# Designing a minibinder for a GAK system XXXCH protein

The target is a GAK system XXXCH domain-containing protein from Halodesulfovibrio.

Target sequence: MRTITRGELPNFLRDLADACENASVQDFPDCTNAKKIRLSVKDEYGQLTVKLKMSAHIDECELCEDCECGGIRPDGLPRYKRLKKRMATSFKVIFKALHQQTVPPEEAVLDFIADSRLMTKYPGKGDPLYAEYDKLTDILEEAWHTKDLQKFHETVDALNHMKTECHHKYK

Starting binder: MSEFQRIRLEINRALANGDLDAARRLFQDLVQRYDAAKAAYSSPDGSSKEIRDNFEEAYMIYQEMKDKLENQ

The two are predicted to dock like this:
Amino acid sequence: MRTITRGELPNFLRDLADACENASVQDFPDCTNAKKIRLSVKDEYGQLTVKLKMSAHIDECELCEDCECGGIRPDGLPRYKRLKKRMATSFKVIFKALHQQTVPPEEAVLDFIADSRLMTKYPGKGDPLYAEYDKLTDILEEAWHTKDLQKFHETVDALNHMKTECHHKYK
Amino acid sequence: MSEFQRIRLEINRALANGDLDAARRLFQDLVQRYDAAKAAYSSPDGSSKEIRDNFEEAYMIYQEMKDKLENQ
């Protein structure tokens, strides 16, 4: 991450272009074999904040995405990695709200519940845990509809614990 | 065939014909119907299987079409 003046931006972009052609550009990572390049430029009070992120790895789900399908499988399910990213976003909002002792936004809760139902439809992605996950999803849904926020919070904590164990075990 | 499945077919036909404006108008109709299904599901009487199944189908198709149109 760098902060530059607006007048420096053209030279930064030329250096980035040179780094993409040649590996030997000072202060740039080697991007000749990068599979993903993300550039963000924000104007903050007359200075440009430039974030450059490069990755030599593309997740298999992203490579398998059909441009015509928009990252969607033929059966209408999203690609697994896309579902996981979407669920992580809604879960983070829910978890943060509960730990700040506030009621989570309903939209995040409903999205997370619906995505939790989709997650158990993916064969070979953690099938032994699906029954336990479905039970927690049922409890979460009922707690939300009956406005049992204590039970809802307990169930979110249980889901967080299961997520941490799965991440550690299945990476 | 559900209303969500019908709109999905119409969006896909518009995209196949290269008519992005029609696809986006149909998507806004899908959004309105999805919002109605979500409101029914979130209501106090919304725990019935029929309302939940309808919302889950609407959610899946809404997310599918949203992703597809964002990649145009």

All structures and outcomes here are computed predictions, plausible but untested by experiment.

## Glu56Leu + Met65Tyr

Binder Glu56 forms a salt bridge with target Arg117, while Met65 has no lasting target contact. What happens when they become leucine and tyrosine?

The pair is predicted to stabilize the complex greatly, and this design becomes the parent, the basis for further changes. Leu56 lies against target Ala114, Arg117 and Leu118; Tyr65 makes no consistent contact. Covering this largely nonpolar patch probably outweighs the lost salt bridge, though neither change is tested alone.

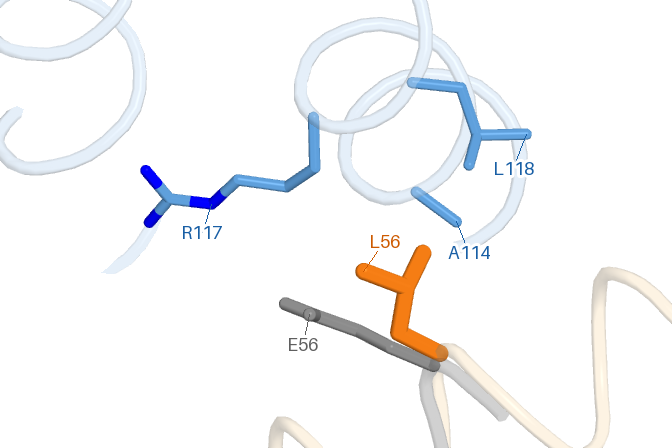
Glu56Leu beside Ala114, Arg117 and Leu118, with the old side chain gray, the new one orange and target residues blue. In every panel, a dashed line is a polar contact in that particular model; some don't hold up in repeat predictions, and the text doesn't count them.

## Ala16Ser + Tyr59Lys

Binder Ala16 is off the interface. Tyr59, in helix 3, covers target Asp111, Ala114 and Asp115, hydrogen-bonding to Asp115. Does lysine suit this acidic spot?

These changes are predicted to destabilize the complex severely. Lys59 pairs with Asp111 but loses Asp115, and Ser16 stays uninvolved. A flexible chain may fill the site less well than a ring.

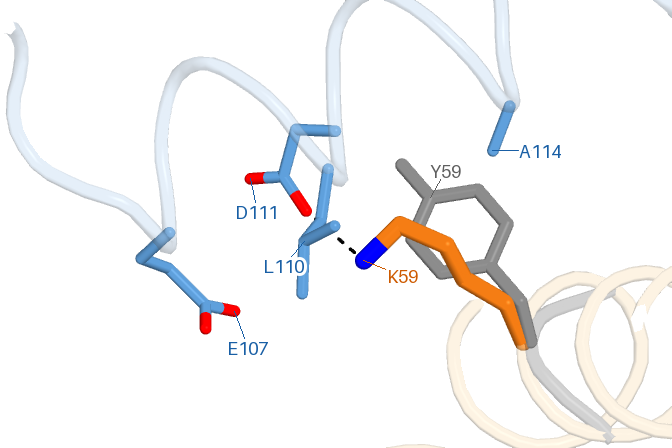
Tyr59Lys near target Glu107, Leu110, Asp111 and Ala114, with the old binder overlaid on the new pose.

## Phe55Leu + Tyr59Glu

The parent's Phe55 rests on target Ala114, which Tyr59 also covers. Can leucine and glutamate replace these rings?

Strong destabilization is predicted, and no reliable binding arrangement emerges. Glu59 would bring negative charge toward target Asp111 and Asp115, a likely source of repulsion; shrinking Phe55 may contribute.

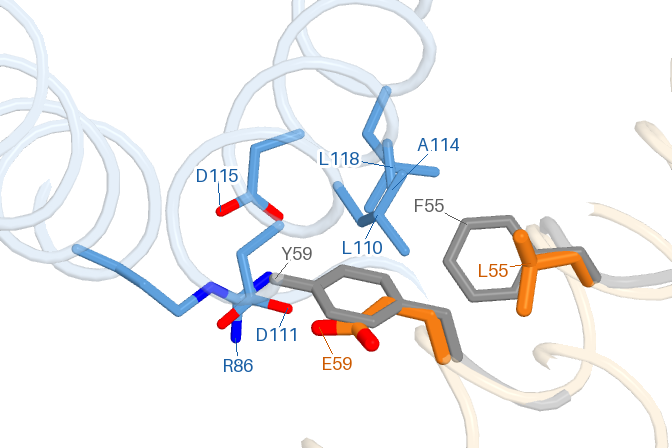
Phe55Leu + Tyr59Glu, overlaid on the parent's pose near target Leu110, Asp111, Ala114 and Asp115.

## Tyr59Asp + Asp67Glu

Binder Tyr59 bonds to target Asp115, and binder Asp67 pairs with target Arg82. How does a design with aspartate at 59 and a longer acid at 67 fare?

It is predicted to destabilize the complex sharply, and its placement is too uncertain to assign contacts. An acid facing the target's aspartates is again the likelier cause.

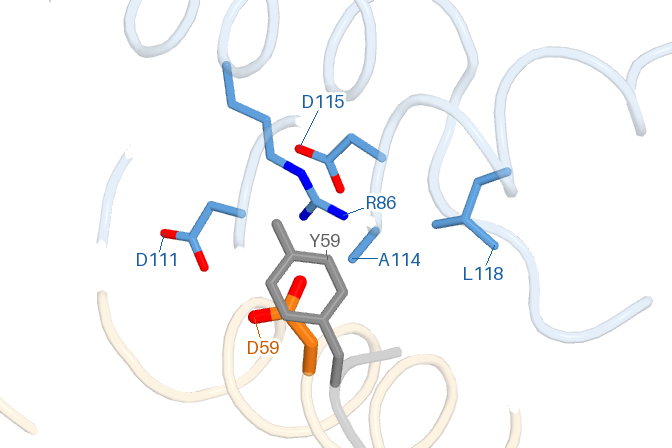
Tyr59Asp near target Arg86, Asp111, Ala114, Asp115 and Leu118.

## Ser47Leu + Tyr59His + Gln63His

The binder's loop residue Ser47 touches target His145, Tyr59 bonds to target Asp115, and Gln63 to target Arg86. What do a leucine and two histidines bring?

Together they are predicted to stabilize the complex, making this the new parent. Leu47 reaches target Glu141 as well as His145, and the histidines preserve the hydrogen bonds. Broader loop packing may help, and His59 suggests that a smaller hydrogen-bonding ring can stand in for tyrosine.

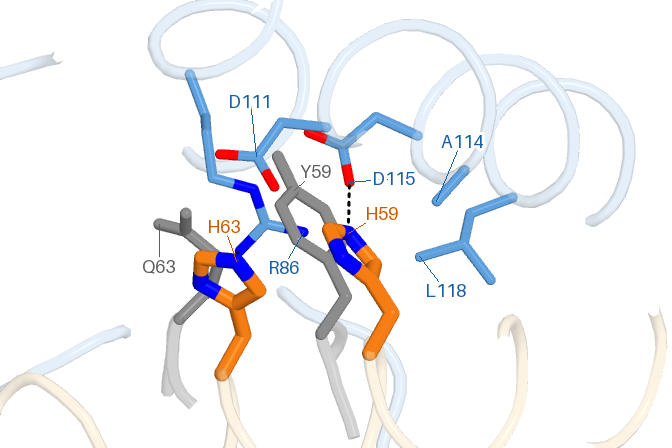
Tyr59His + Gln63His near target Arg86, Asp111, Ala114 and Asp115.

## Tyr41Leu + Leu47Asn + Asp67Glu

Binder Tyr41, in helix 2, lies against target Leu110, Glu141 and His145, hydrogen-bonding to the latter two. Leu47 shares Glu141 and His145, and Asp67 pairs with target Arg82. Is this trio replaceable?

The design is predicted to destabilize the complex markedly. Leu41 loses Glu141, while Asn47 trades it for a hydrogen bond to target Glu142. Glu67 keeps its salt bridge but nears the target's Asp59. Thinner packing around Glu141 may be responsible.

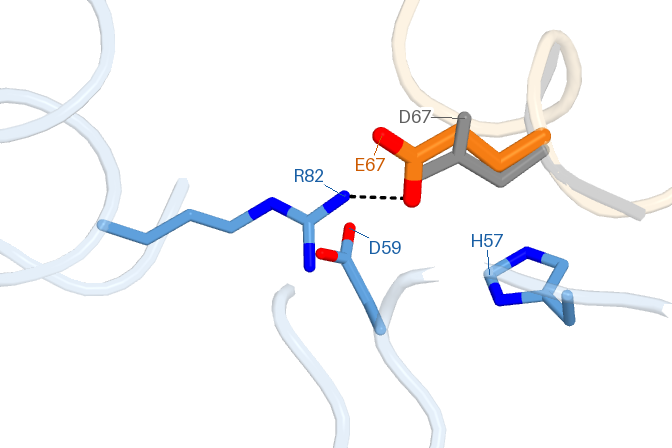
Asp67Glu near target His57, Asp59 and Arg82, with the old binder overlaid on the new pose.

## Lys38His + Glu64Asp

Binder Lys38 forms a salt bridge with target Glu107 and touches Leu110; Glu64 leans on target Ile72. Will shorter side chains serve?

A large destabilization is predicted. Asp64 still meets Ile72, but His38 retains only Leu110. Histidine, shorter and usually neutral, probably cannot supply the charge that Glu107 favors.

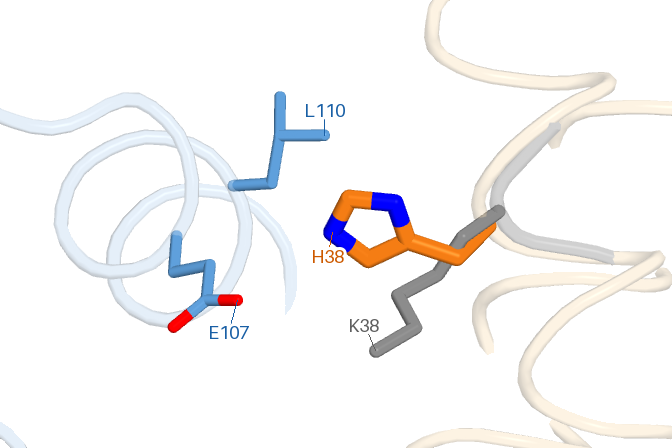
Lys38His near target Glu107 and Leu110, with the old binder overlaid on the new pose.

## Ser42Ala + Arg52Lys + His63Phe

Binder Ser42 hydrogen-bonds to target Glu106, and His63 to target Arg86. Arg52 pairs with target Glu141, close to the like-charged Arg117. How much do these particular side chains matter?

Predicted stability is essentially unchanged, so the parent stays. Lys52 preserves the salt bridge, Phe63 lies against Arg86, and Ala42 only grazes the target. The lost hydrogen bonds seem dispensable, unless offset by binder Lys38's new pairing with target Asp111.

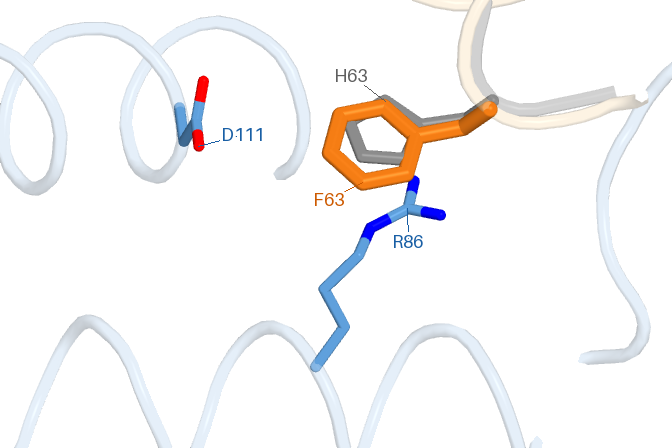
His63Phe near target Arg86 and Asp111.

## Ser42Tyr + Arg52Asn + Lys68Gly

The parent's Ser42 bonds to target Glu106, Arg52 pairs with target Glu141, and Lys68 has no regular partner. What follows from tyrosine, asparagine and glycine here?

They are predicted to destabilize the complex substantially. Tyr42 meets target Glu106 and Trp144, but Asn52 offers Glu141 only a hydrogen bond, and binder Lys38 loses its bridge to Glu107. Weaker charge pairing could explain this, as could glycine loosening helix 3.

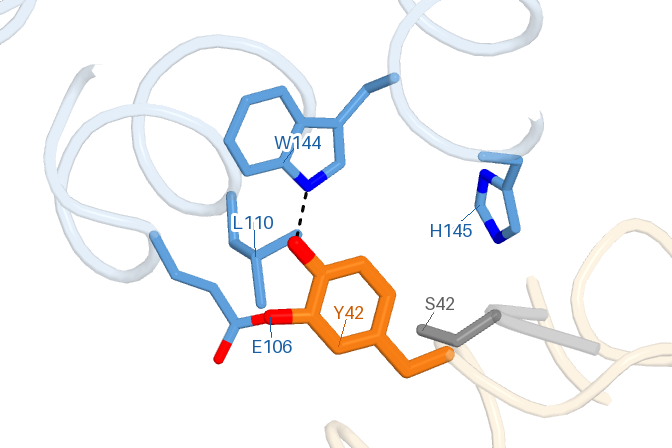
Ser42Tyr near target Glu106, Leu110, Trp144 and His145.

## Asn54His + Asp67Glu

Binder Asn54 makes no persistent target contact, while Asp67 pairs with target Arg82. Does the length of that acid matter?

The complex is predicted to be about as stable as before, and the parent is retained. Glu67 keeps the salt bridge and His54 stays off the interface. This suggests that the earlier designs containing Asp67Glu suffered mainly from their other changes.

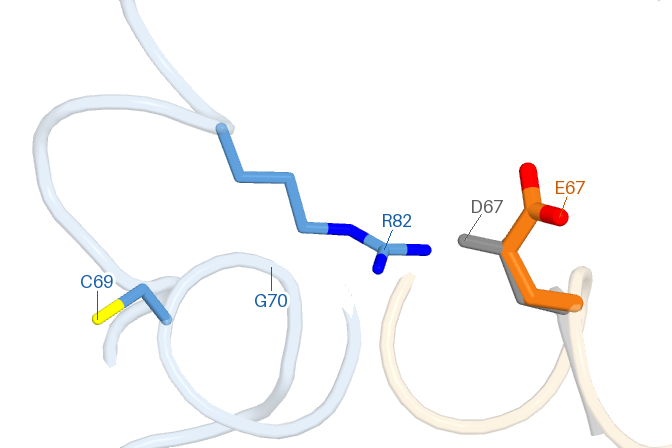
Asp67Glu near target Cys69, Gly70 and Arg82.

## Tyr41Asp + Ser43Glu

Binder Tyr41 spans target Leu110, Glu141 and His145, while Ser43 just brushes His145. How are two acids received here?

They are predicted to destabilize the complex heavily. Neither holds a target contact, and the binder sits differently. Losing the ring and adding negative charge near target Glu141 probably both count.

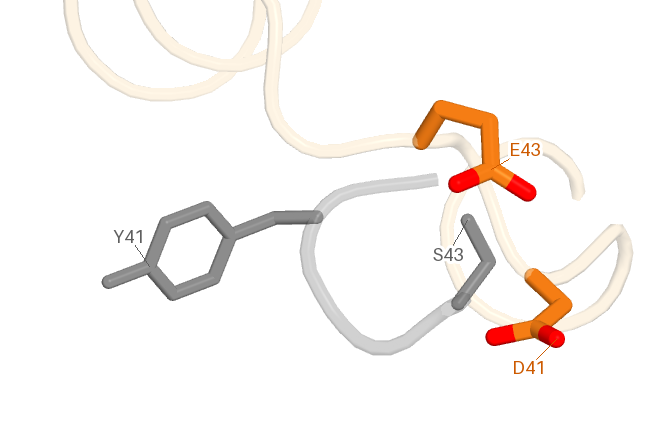
Tyr41Asp + Ser43Glu, with the old binder overlaid on the new pose.

## Met60Leu + Asn71Ser

Binder Met60 touches target Gly76, and Asn71, near the chain's end, has no stable contact. What difference do leucine and serine make?

Predicted stability hardly moves, and the parent stands. Leu60 settles against target Leu118 instead, while Ser71 remains free. Either nonpolar side chain seems adequate at 60.

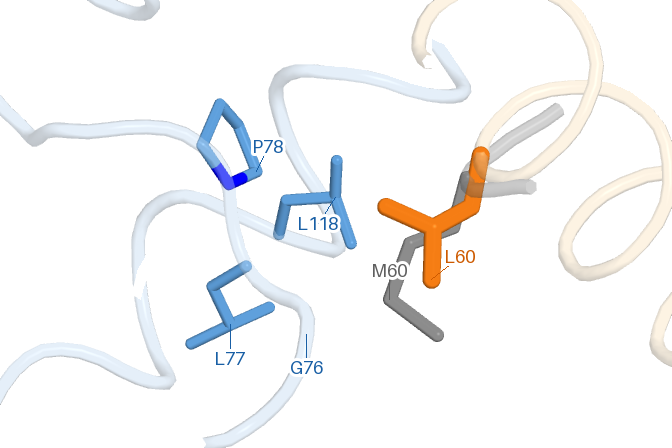
Met60Leu near target Gly76, Leu77, Pro78 and Leu118.

## Tyr41Asn + Leu47Tyr + His63Trp

Binder Tyr41 and Leu47 both cover target Glu141 and His145; His63 bonds to target Arg86. Can tyrosine work from the loop, with asparagine at 41 and tryptophan at 63?

The combination is predicted to destabilize the complex greatly. Tyr47 bonds to Glu141 and Trp63 rests on Arg86, but Asn41 keeps only a backbone hydrogen bond to His145. The loop tyrosine apparently cannot replace Tyr41's packing, which extends to target Leu110.

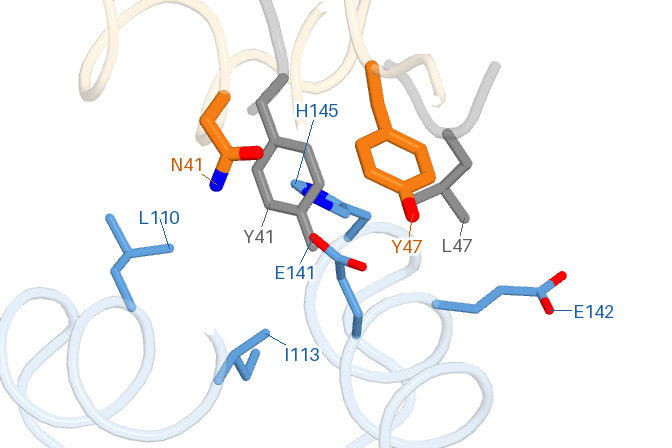
Tyr41Asn + Leu47Tyr near target Leu110, Glu141 and His145.

## Ser42Ala + Glu64Ala

Binder Ser42 hydrogen-bonds to target Glu106, and Glu64 lies against Ile72 in a target loop. What comes of trimming both to alanine?

This is predicted to stabilize the complex, and the design becomes the parent. Both alanines merely skim the target, but binder Arg8 now reaches target Gly76, Lys38 adds a bridge to Asp111, and His59 packs against Asp115. Removing an acid from a largely nonpolar loop may let the binder settle, though neither change is isolated.

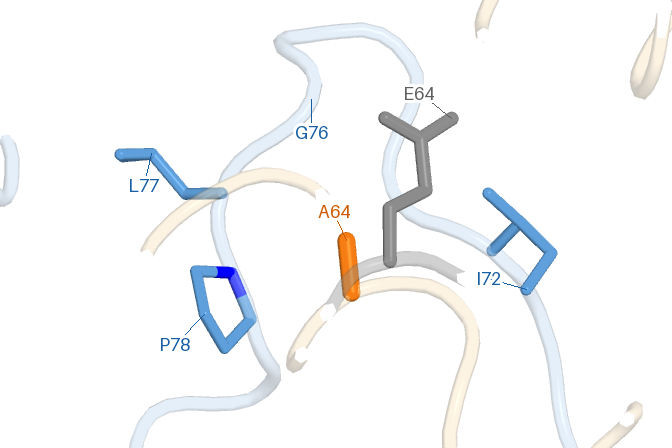
Glu64Ala near target Ile72, Gly76, Leu77 and Pro78.

## Ala64Pro + Lys68Trp

Binder Ala64 lightly touches the target loop from Ile72 to Pro78, and Lys68 now rests on Ile72. Do proline and tryptophan fit?

The pair is predicted to destabilize the complex. Pro64 meets Ile72 and Pro78, but Trp68 finds no partner, and binder His63 loses its hydrogen bond to target Arg86. Proline may distort helix 3.

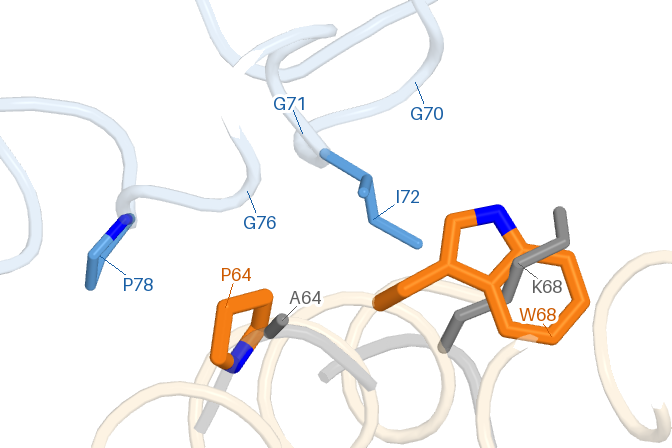
Ala64Pro + Lys68Trp near target Ile72, Gly76 and Pro78, with the old binder overlaid on the new pose.

## Arg8Lys + His63Gln

Binder Arg8 touches target Gly76, while His63 lies against target Pro78 and bonds to Arg86. Are lysine and the original glutamine equivalent substitutes?

Destabilization is predicted, along with a shift in the binder's position. Lys8 loses contact, and Gln63 stays against Arg86 but leaves Pro78, forming a backbone hydrogen bond with target Arg82. A looser hold on the target's loop may be the cause.

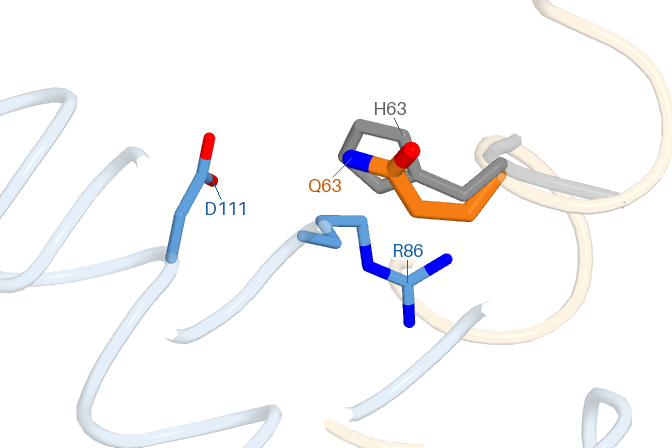
His63Gln near target Arg86 and Asp111, with the old binder overlaid on the new pose.

## What this target wants

The best design carries Ser42Ala + Ser47Leu + Glu56Leu + Tyr59His + Gln63His + Glu64Ala + Met65Tyr. Its interface is confidently modelled, and its complex is predicted to be much more stable than the starting one.

Final binder: MSEFQRIRLEINRALANGDLDAARRLFQDLVQRYDAAKAAYASPDGLSKEIRDNFLEAHMIYHAYKDKLENQ

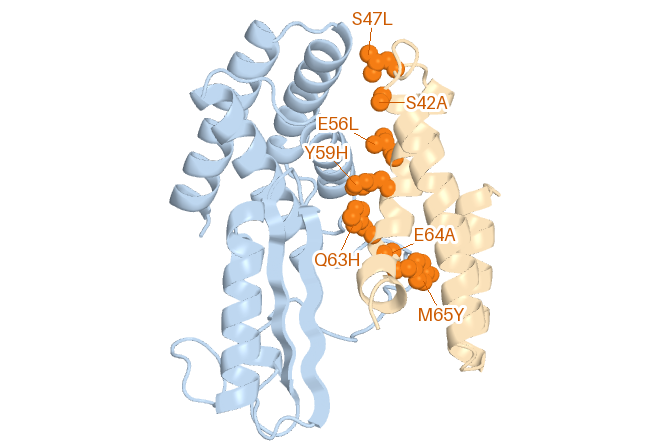
The final complex, with the target pale blue, the binder pale orange and side chains that differ from the start as orange spheres.

Although the changes come in groups, the predictions favor a consistent pattern. Binder Tyr41 and Leu47 cover target Glu141 and His145, while Phe55 and Leu56 provide nonpolar packing around target Ala114. Position 59 suits a hydrogen-bonding ring, histidine or tyrosine, facing target Asp111 and Asp115.

Charge pairs surround these contacts: lysine at binder position 38 for target Glu107 and Asp111, arginine or lysine at 52 for Glu141, and either acid at 67 for Arg82. Histidine or phenylalanine fits at 63 against target Arg86, methionine or leucine at 60, and alanine at 42 and 64.

The predictions argue against acids or lysine at binder position 59, losing the ring at 41, removing the positive charge at 38 or 52, and placing proline or glycine within helix 3.